# Nanobody designs against 8-oxo-dGTP diphosphatase

Target, 8-oxo-dGTP diphosphatase from Alphaproteobacteria: MTDRRIVYVSAGVLMQPDRTLLVARRPAGKAMAGLWELPGGKIEVGETPEEALVRELREEIAVTVHPAKASPLTFASHAYDNFHLVMPVFLVRDWDGEPTPREGQELKFVAPGDLHDLDAPEADLPLFDFIRDFDKAGGFA

Starting nanobody, numbered sequentially rather than by an antibody scheme: DVQLQESGGGLVQAGGSLRLSCAASGSRIKDYTVGWWRQAPGKEREFVARIAARGRTKLADSVKGRFTISIDSAENTLALQMNRLKPEDTAVYYCFAGNVFEYWGQGTQVTVSS

Modelled complex:
Amino acid sequence: MTDRRIVYVSAGVLMQPDRTLLVARRPAGKAMAGLWELPGGKIEVGETPEEALVRELREEIAVTVHPAKASPLTFASHAYDNFHLVMPVFLVRDWDGEPTPREGQELKFVAPGDLHDLDAPEADLPLFDFIRDFDKAGGFA
Amino acid sequence: DVQLQESGGGLVQAGGSLRLSCAASGSRIKDYTVGWWRQAPGKEREFVARIAARGRTKLADSVKGRFTISIDSAENTLALQMNRLKPEDTAVYYCFAGNVFEYWGQGTQVTVSS
Repeated sequence: MTDRRIVYVSAGVLMQPDRTLLVARRPAGKAMAGLWELPGGKIEVGETPEEALVRELREEIAVTVHPAKASPLTFASHAYDNFHLVMPVFLVRDWDGEPTPREGQELKFVAPGDLHDLDAPEADLPLFDFIRDFDKAGGFA
Repeated sequence: DVQLQESGGGLVQAGGSLRLSCAASGSRIKDYTVGWWRQAPGKEREFVARIAARGRTKLADSVKGRFTISIDSAENTLALQMNRLKPEDTAVYYCFAGNVFEYWGQGTQVTVSS
């Protein structure tokens, strides 16, 4: 029988009023160094997806977000041979603190149309498509 | 889980070539970020080359123009062609594959003699 383990990762679209969003580049010394991703991380036992995102944002970039300010936006779903990735993605327009790399990563804000210029994991590409298309349709207005 | 096994290492004279291969089982590696890292004795593991989404490749500056990374999807293998080898390329070379998880091979020794 095929293993149906689901792995949950929470991610955030931290969007400024000019509709640029925060991306983080993995630090040197890690296996996937230099790849860009949305900030976030694995959902731990006992956490809601919003709680996991809030925790990861504080730990990774020193940003404080109230869970109620993380609005459900979309989710990514990707099948690997031995597990399935489900990534709830939240829109965040309001946060306390300046995004500051706490883990040696590089941070920048990019326009949705520029996401596909980034080196990224394959699983993130459909999410980048959604964000670009949602912005083109006026979804972030 | 993904199992990775390197091969093709060995002893080679400076200026020579080697081709490393990494056989993957348990999952198709084309859906992963895949690549090569190396570690010389007493040094930290360092990046050599990777293939990410849409086939985008990146090589470390120290190996650009000398090394080439490729995937054979049919054989589910990753290769590193190493040309114009130098003594400073001597290291254990590790294959990796990554998504939410990171998977590593056991390593293969490459020794470049002067």

All structures and binding outcomes here were predicted by computation, and none was checked by experiment.

## CDR3 and the CDR2 turn

The complex formed by the target and the binder bearing G98→P was predicted to be looser than with the starting design, the initial running best. G98, in CDR3, had only grazed target M32, and the variant could not be docked reliably. Proline restricts the backbone and may have distorted the loop.

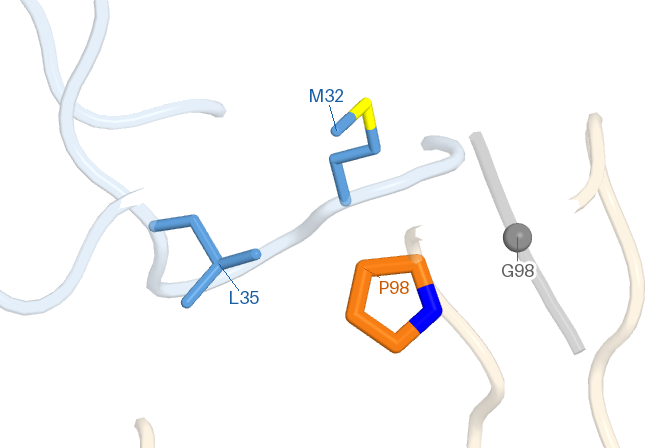
G98→P near target M32 and L35, with the old side chain gray, the new one orange and target residues blue. Only one of the repeated predictions is pictured each time, with dashes for its possible hydrogen bonds; the description keeps to bonds found in a majority of the models.

Set against the running best, the G98→E/V100→H variant was modelled as the weaker binder. V100, also in CDR3, had rested against target V9, K42 and L85. No dependable pose emerged, perhaps because both swaps brought larger, polar groups to mostly nonpolar surfaces.

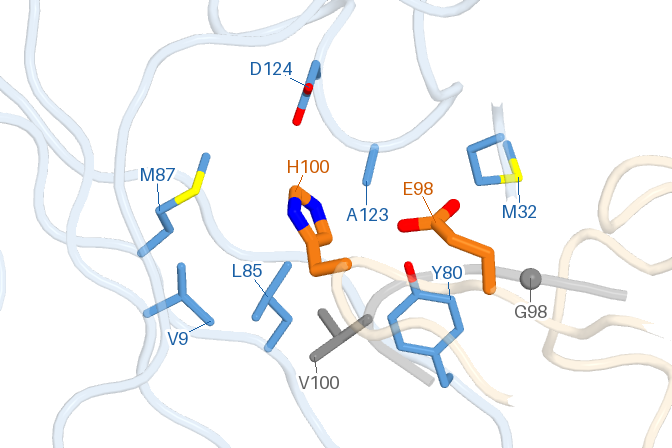
G98→E/V100→H with target V9, M32, Y80 and L85 among the surrounding residues.

Bearing A53→P/R54→M in CDR2, the binder was expected to hold the target less strongly. A53 had made a backbone hydrogen bond with target A120, while R54 bonded to target H116 and E122. The new binding mode was uncertain. Proline lacks an amide hydrogen and could have disrupted this turn, although its effect was not separated from methionine's.

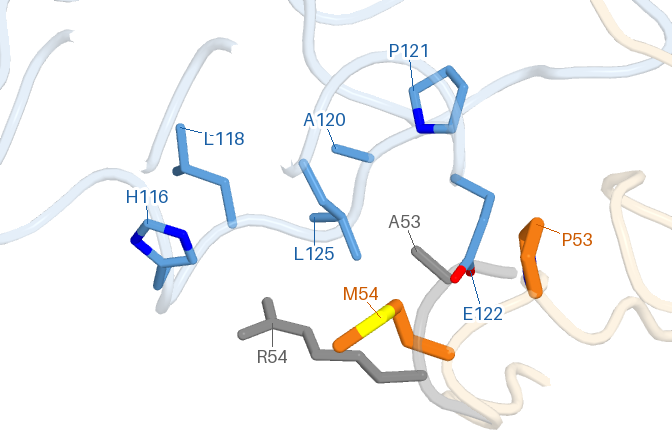
A53→P/R54→M laid onto the earlier design's pose, near target H116, A120, E122 and L125.

With A53→R/V100→F, the predicted complex was looser than with the running best. A53 had sat against target E122 and L125, and V100 against target V9, K42 and L85. The variant found no convincing placement, so either larger side chain may have crowded its site.

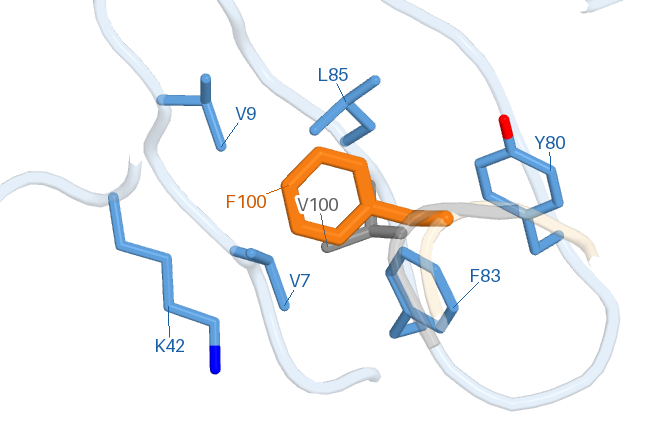
V100→F among target V7, V9, K42, Y80, F83 and L85.

## CDR1 position 31 and the other loops

The D31→Y/R54→Y/F101→W variant was computed to bind more weakly than the running best. D31, in CDR1, had lightly brushed target H78, Y80 and E122, and F101, in CDR3, had lain against target V7 and F83. The pose became unreliable. Added aromatic bulk or the loss of R54's side-chain bond could have been responsible.

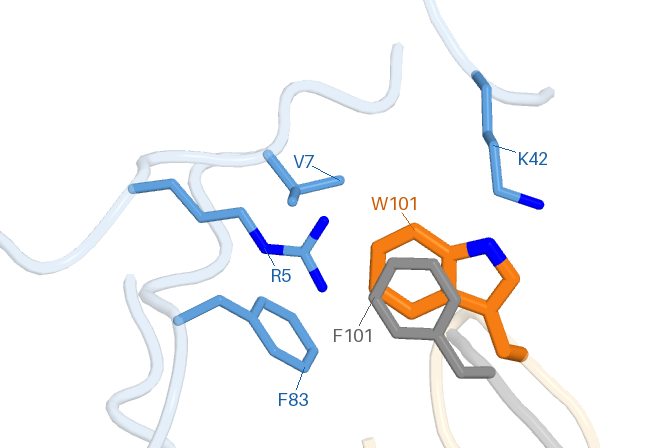
F101→W beside target R5, V7, K42 and F83.

Bearing D31→K alone, the binder also had lower predicted affinity. Lysine might have been expected to suit the nearby target E122, yet no trustworthy pose formed. The faint original contacts did not explain the loss.

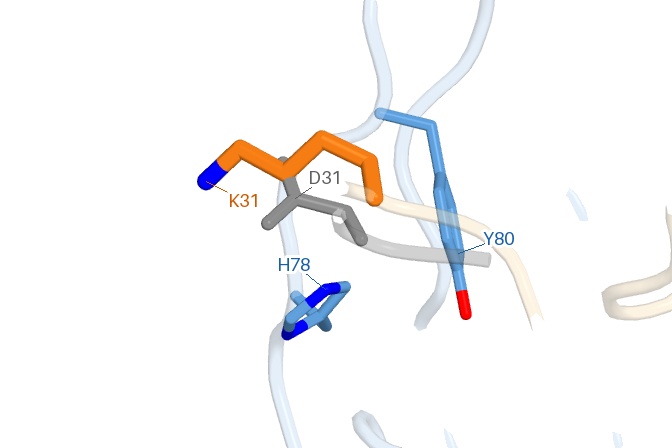
D31→K beside target H78 and Y80.

## The target's M32, Y80 and A120

The complex with G98→A/N99→S was predicted to be far tighter, and this design became the running best. A98 settled against target M32, which glycine had hardly reached. S99 kept asparagine's contact with target Y80 but gave up target F83.

Elsewhere, binder D31 met target Y80, binder A52 met target L35, and binder E102 bonded to the backbone of target A31. Binder W37 lost its contact with target A31, and binder R56 let go of target D117. The two small side chains may have seated CDR3 better, but neither was tested alone.

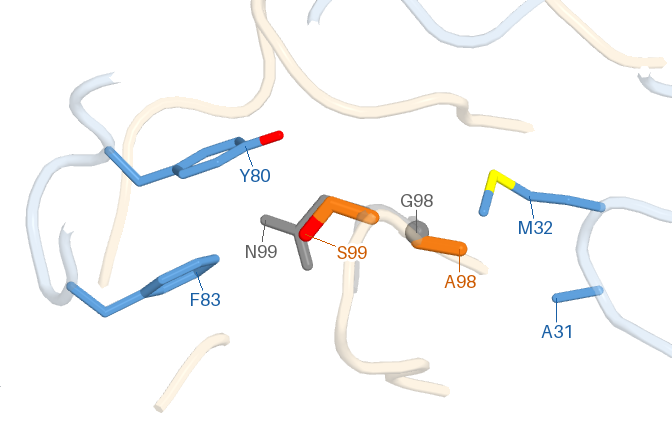
G98→A/N99→S with target A31, M32, Y80 and F83.

Against this running best, the A53→G variant was modelled to bind more tightly and was carried forward. G53 retained the backbone hydrogen bond with target A120 while shedding alanine's contacts with target E122 and L125. The methyl group was evidently dispensable, and glycine perhaps let the turn fit more comfortably.

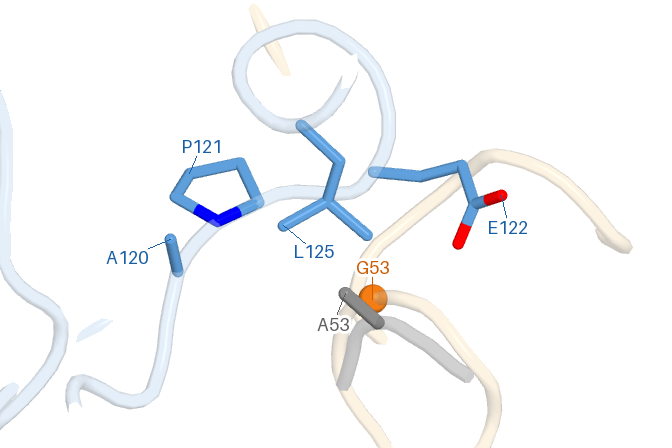
A53→G near target A120, P121, E122 and L125.

## Side chains across the three CDRs

Bearing T33→L/R56→I/F101→R, the binder was expected to bind much less strongly. T33, in CDR1, had nestled against target M32 and L35. R56, in CDR2, had formed a salt bridge with target D119, and F101 had contacted target R5, V7 and F83. No reliable pose remained. Placing an arginine beside target R5 was one plausible cost among several.

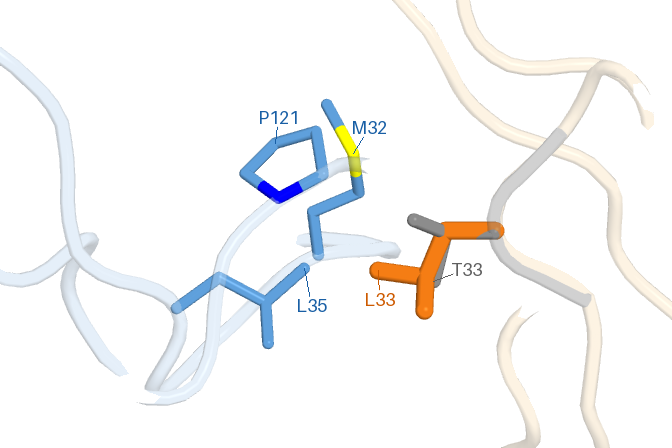
T33→L laid onto the earlier design's pose, beside target M32, L35 and P121.

The modelled complex with S27→K/S99→D was far looser than with the running best. S27, in CDR1, had only skirted target D81 and N82, while S99 lay against target Y80. The variant's placement was uncertain. A carboxylate may have been poorly suited to that aromatic surface, though the lysine could also have contributed.

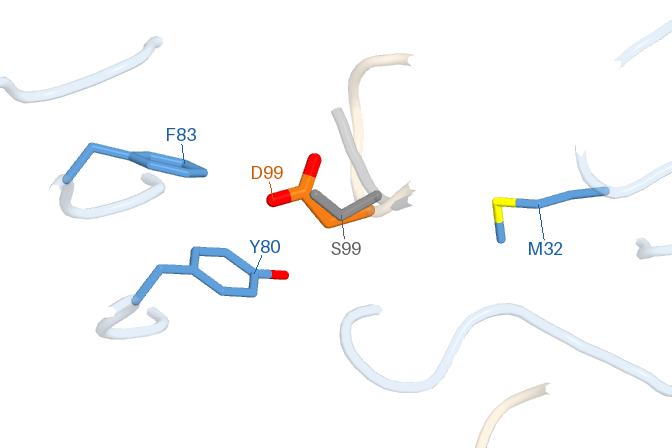
S99→D near target M32, Y80 and F83.

Compared with the running best, the E102→Y variant was a much weaker binder in the prediction. E102, in CDR3, had both touched target A31 and hydrogen-bonded to its backbone. This single swap left no credible pose, suggesting that a bulky ring could not replace glutamate against that loop.

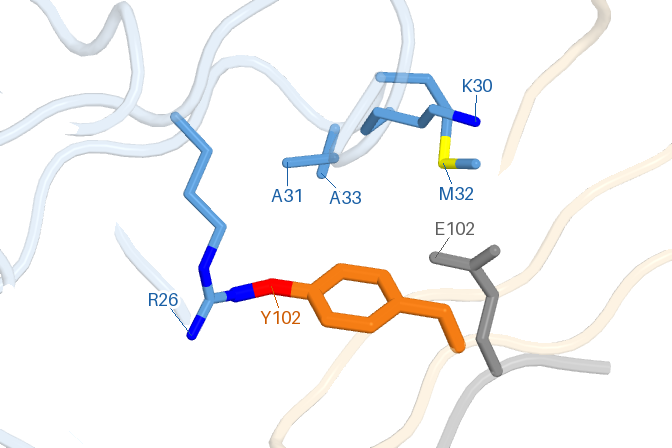
E102→Y beside target R26, K30, A31, M32 and A33.

Bearing T33→I/A52→L/R54→W, the binder lost much of its predicted affinity. T33 and CDR2's A52 had both leaned on target L35, and R54 had by then formed a salt bridge with target D129. The variant could not be positioned with confidence, possibly because every swap added bulk to a close-fitting surface.

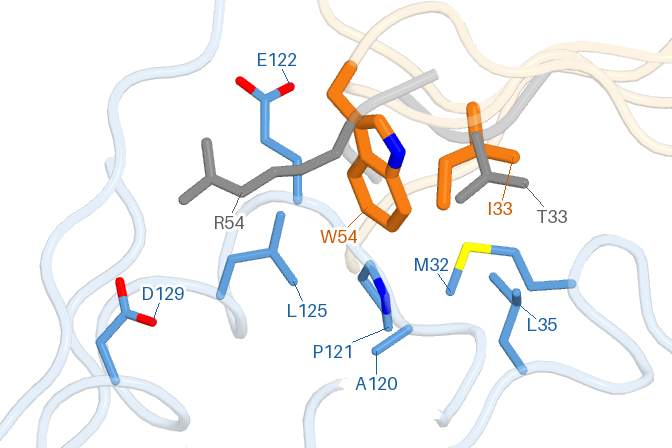
T33→I and R54→W with target M32, L35, E122, L125 and D129 among the nearby residues.

The complex with R50→N/R54→Y/V100→T was computed to be far looser. R50, in CDR2, had lain along target L35 and paired with target D119, while V100 contacted target K42, F83 and L85. No secure pose was found. Neutralizing both arginines and making position 100 more polar offered several possible causes.

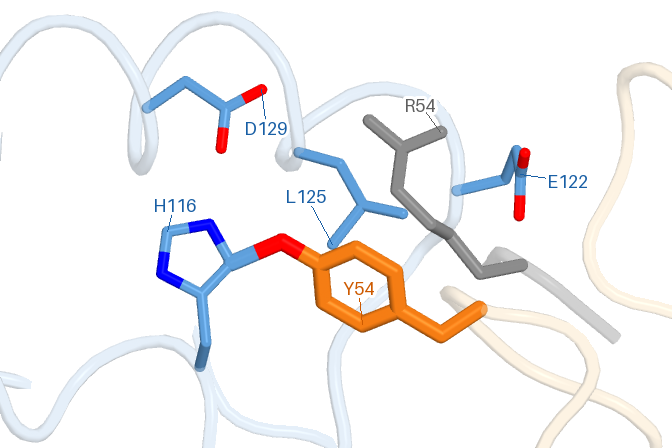
R54→Y near target H116, E122, L125 and D129.

The R28→K/A98→Q variant was predicted to bind far more weakly than the running best. R28, in CDR1, had held target D81 through a backbone hydrogen bond and a salt bridge, and A98 had fitted against target M32. The binding mode was unresolved. Lysine preserved the charge, so the longer glutamine was the likelier, though unproven, cause.

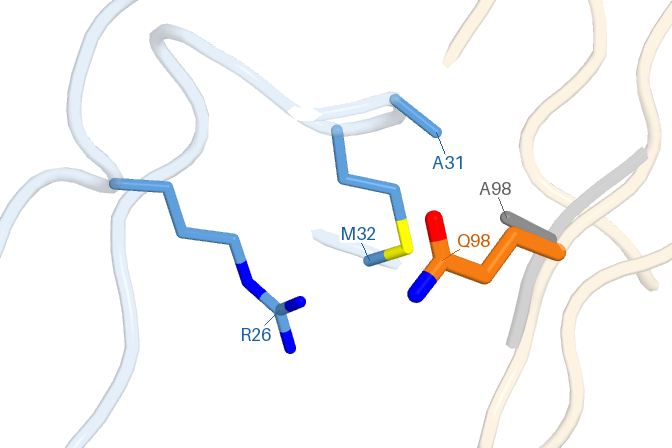
A98→Q beside target R26, A31 and M32.

## CDR2 along target residues 116–129

Bearing R56→L, the binder was expected to bind much less strongly. Arginine had bonded to the backbone of target H116 and L118 and paired with target D119, whereas leucine scarcely reached D119. Binder D31 also lost a hydrogen bond to target H78. These losses may have mattered in this design, but the contacts could not distinguish the absence of arginine from a poor fit of leucine.

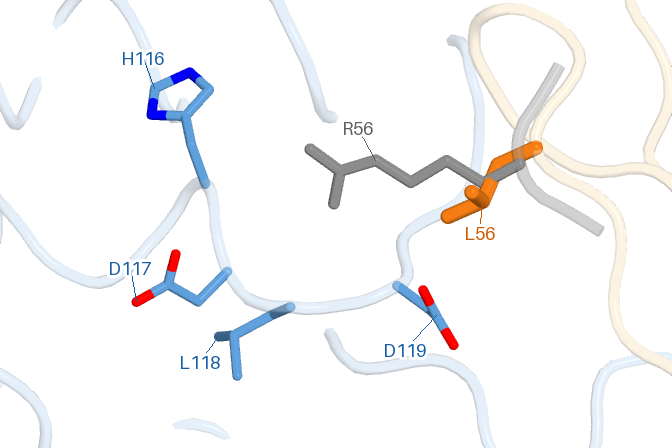
R56→L beside target H116, D117, L118 and D119.

With R54→G, the predicted complex was tighter, making this the running best. Glycine gave up the contact with target L125 and the salt bridge with target D129, but kept the backbone hydrogen bond to target E122. Binder D31 also came to rest against target E122. As at position 53, the backbone appeared to matter more than the side chain.

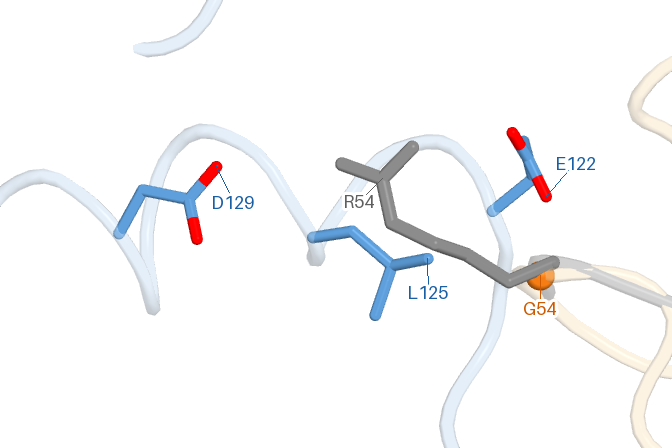
R54→G near target E122, L125 and D129.

The R28→G/R56→V/K58→A variant was modelled to bind more tightly than the running best and replaced it. G28 kept the backbone bond to target D81. V56 lost arginine's bonds and only brushed target D119, while A58, in CDR2, removed a positive charge near target R25 and made no lasting contact. Binder S27 and Y32 engaged target N82, and framework W37 bonded to the backbone of target A31.

Relieved repulsion and these new contacts may have outweighed the losses, though no swap could be credited individually. R56 was therefore not indispensable, despite the leucine result.

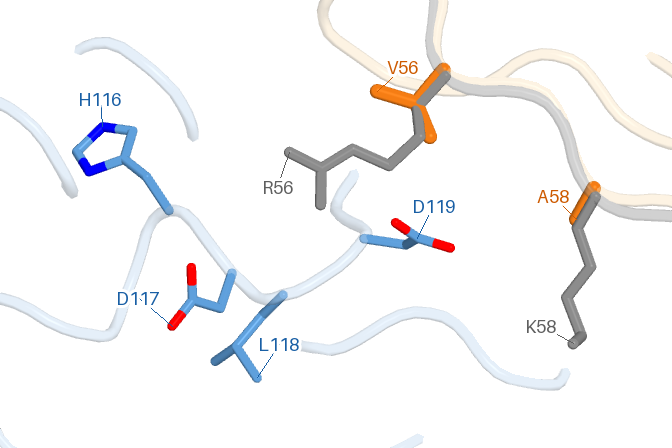
R56→V/K58→A, shown with target H116, D117, L118 and D119.

## The target's H78 and F83 surfaces

Bearing D31→N/F101→K, the binder had far lower predicted affinity than the running best. N31 removed a like charge near target E122, contacted target Y80, and exchanged the hydrogen bond to target H78 for one to the backbone of target A79. K101 made no persistent contact where phenylalanine had covered target R5, V7 and F83. Binder V100 gained target V7, but binder Y103 lost its bond to target N82. Losing the aromatic ring seemed the likelier cause, although the swaps were not separated.

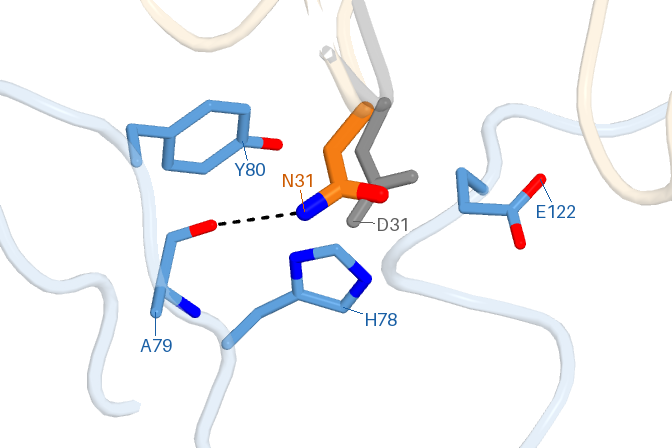
D31→N beside target H78, A79, Y80 and E122.

## The whole interface

The best design carried R28→G/A53→G/R54→G/R56→V/K58→A/G98→A/N99→S. Its interface was modelled with confidence, and it was predicted to bind far more strongly than the starting nanobody.

Final sequence: DVQLQESGGGLVQAGGSLRLSCAASGSGIKDYTVGWWRQAPGKEREFVARIAGGGVTALADSVKGRFTISIDSAENTLALQMNRLKPEDTAVYYCFAASVFEYWGQGTQVTVSS

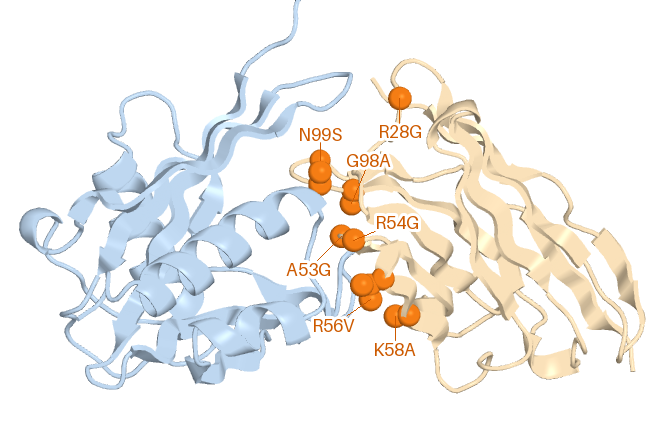
The final complex, with the target pale blue, the binder pale orange and side chains that differ from the start as orange spheres.

The predictions favored a compact binder surface with backbone hydrogen bonds. Glycines at binder positions 53 and 54 suited target A120 and E122, and glycine at 28 sufficed for target D81. Small side chains at binder 98 and 99, alanine and serine together, suited target M32 and Y80.

The favored design also kept nonpolar V100 and aromatic F101 by target F83, glutamate at 102 against target A31, and aspartate at 31 by target H78. Binder T33, R50 and A52 surrounded target L35, with R50 pairing with target D119. Binder Y32 and Y103 bonded to target N82, and binder W37, F96 and W104 met target A31. Of these retained residues, only D31 and E102 were changed singly.

The predictions argued against proline at 98, lysine at 31, tyrosine at 102 and an isolated leucine swap at 56. Less certainly, since the evidence came from combined swaps, they disfavored extra bulk at 33, 52–54, 98 and 100, and positive charge at 101.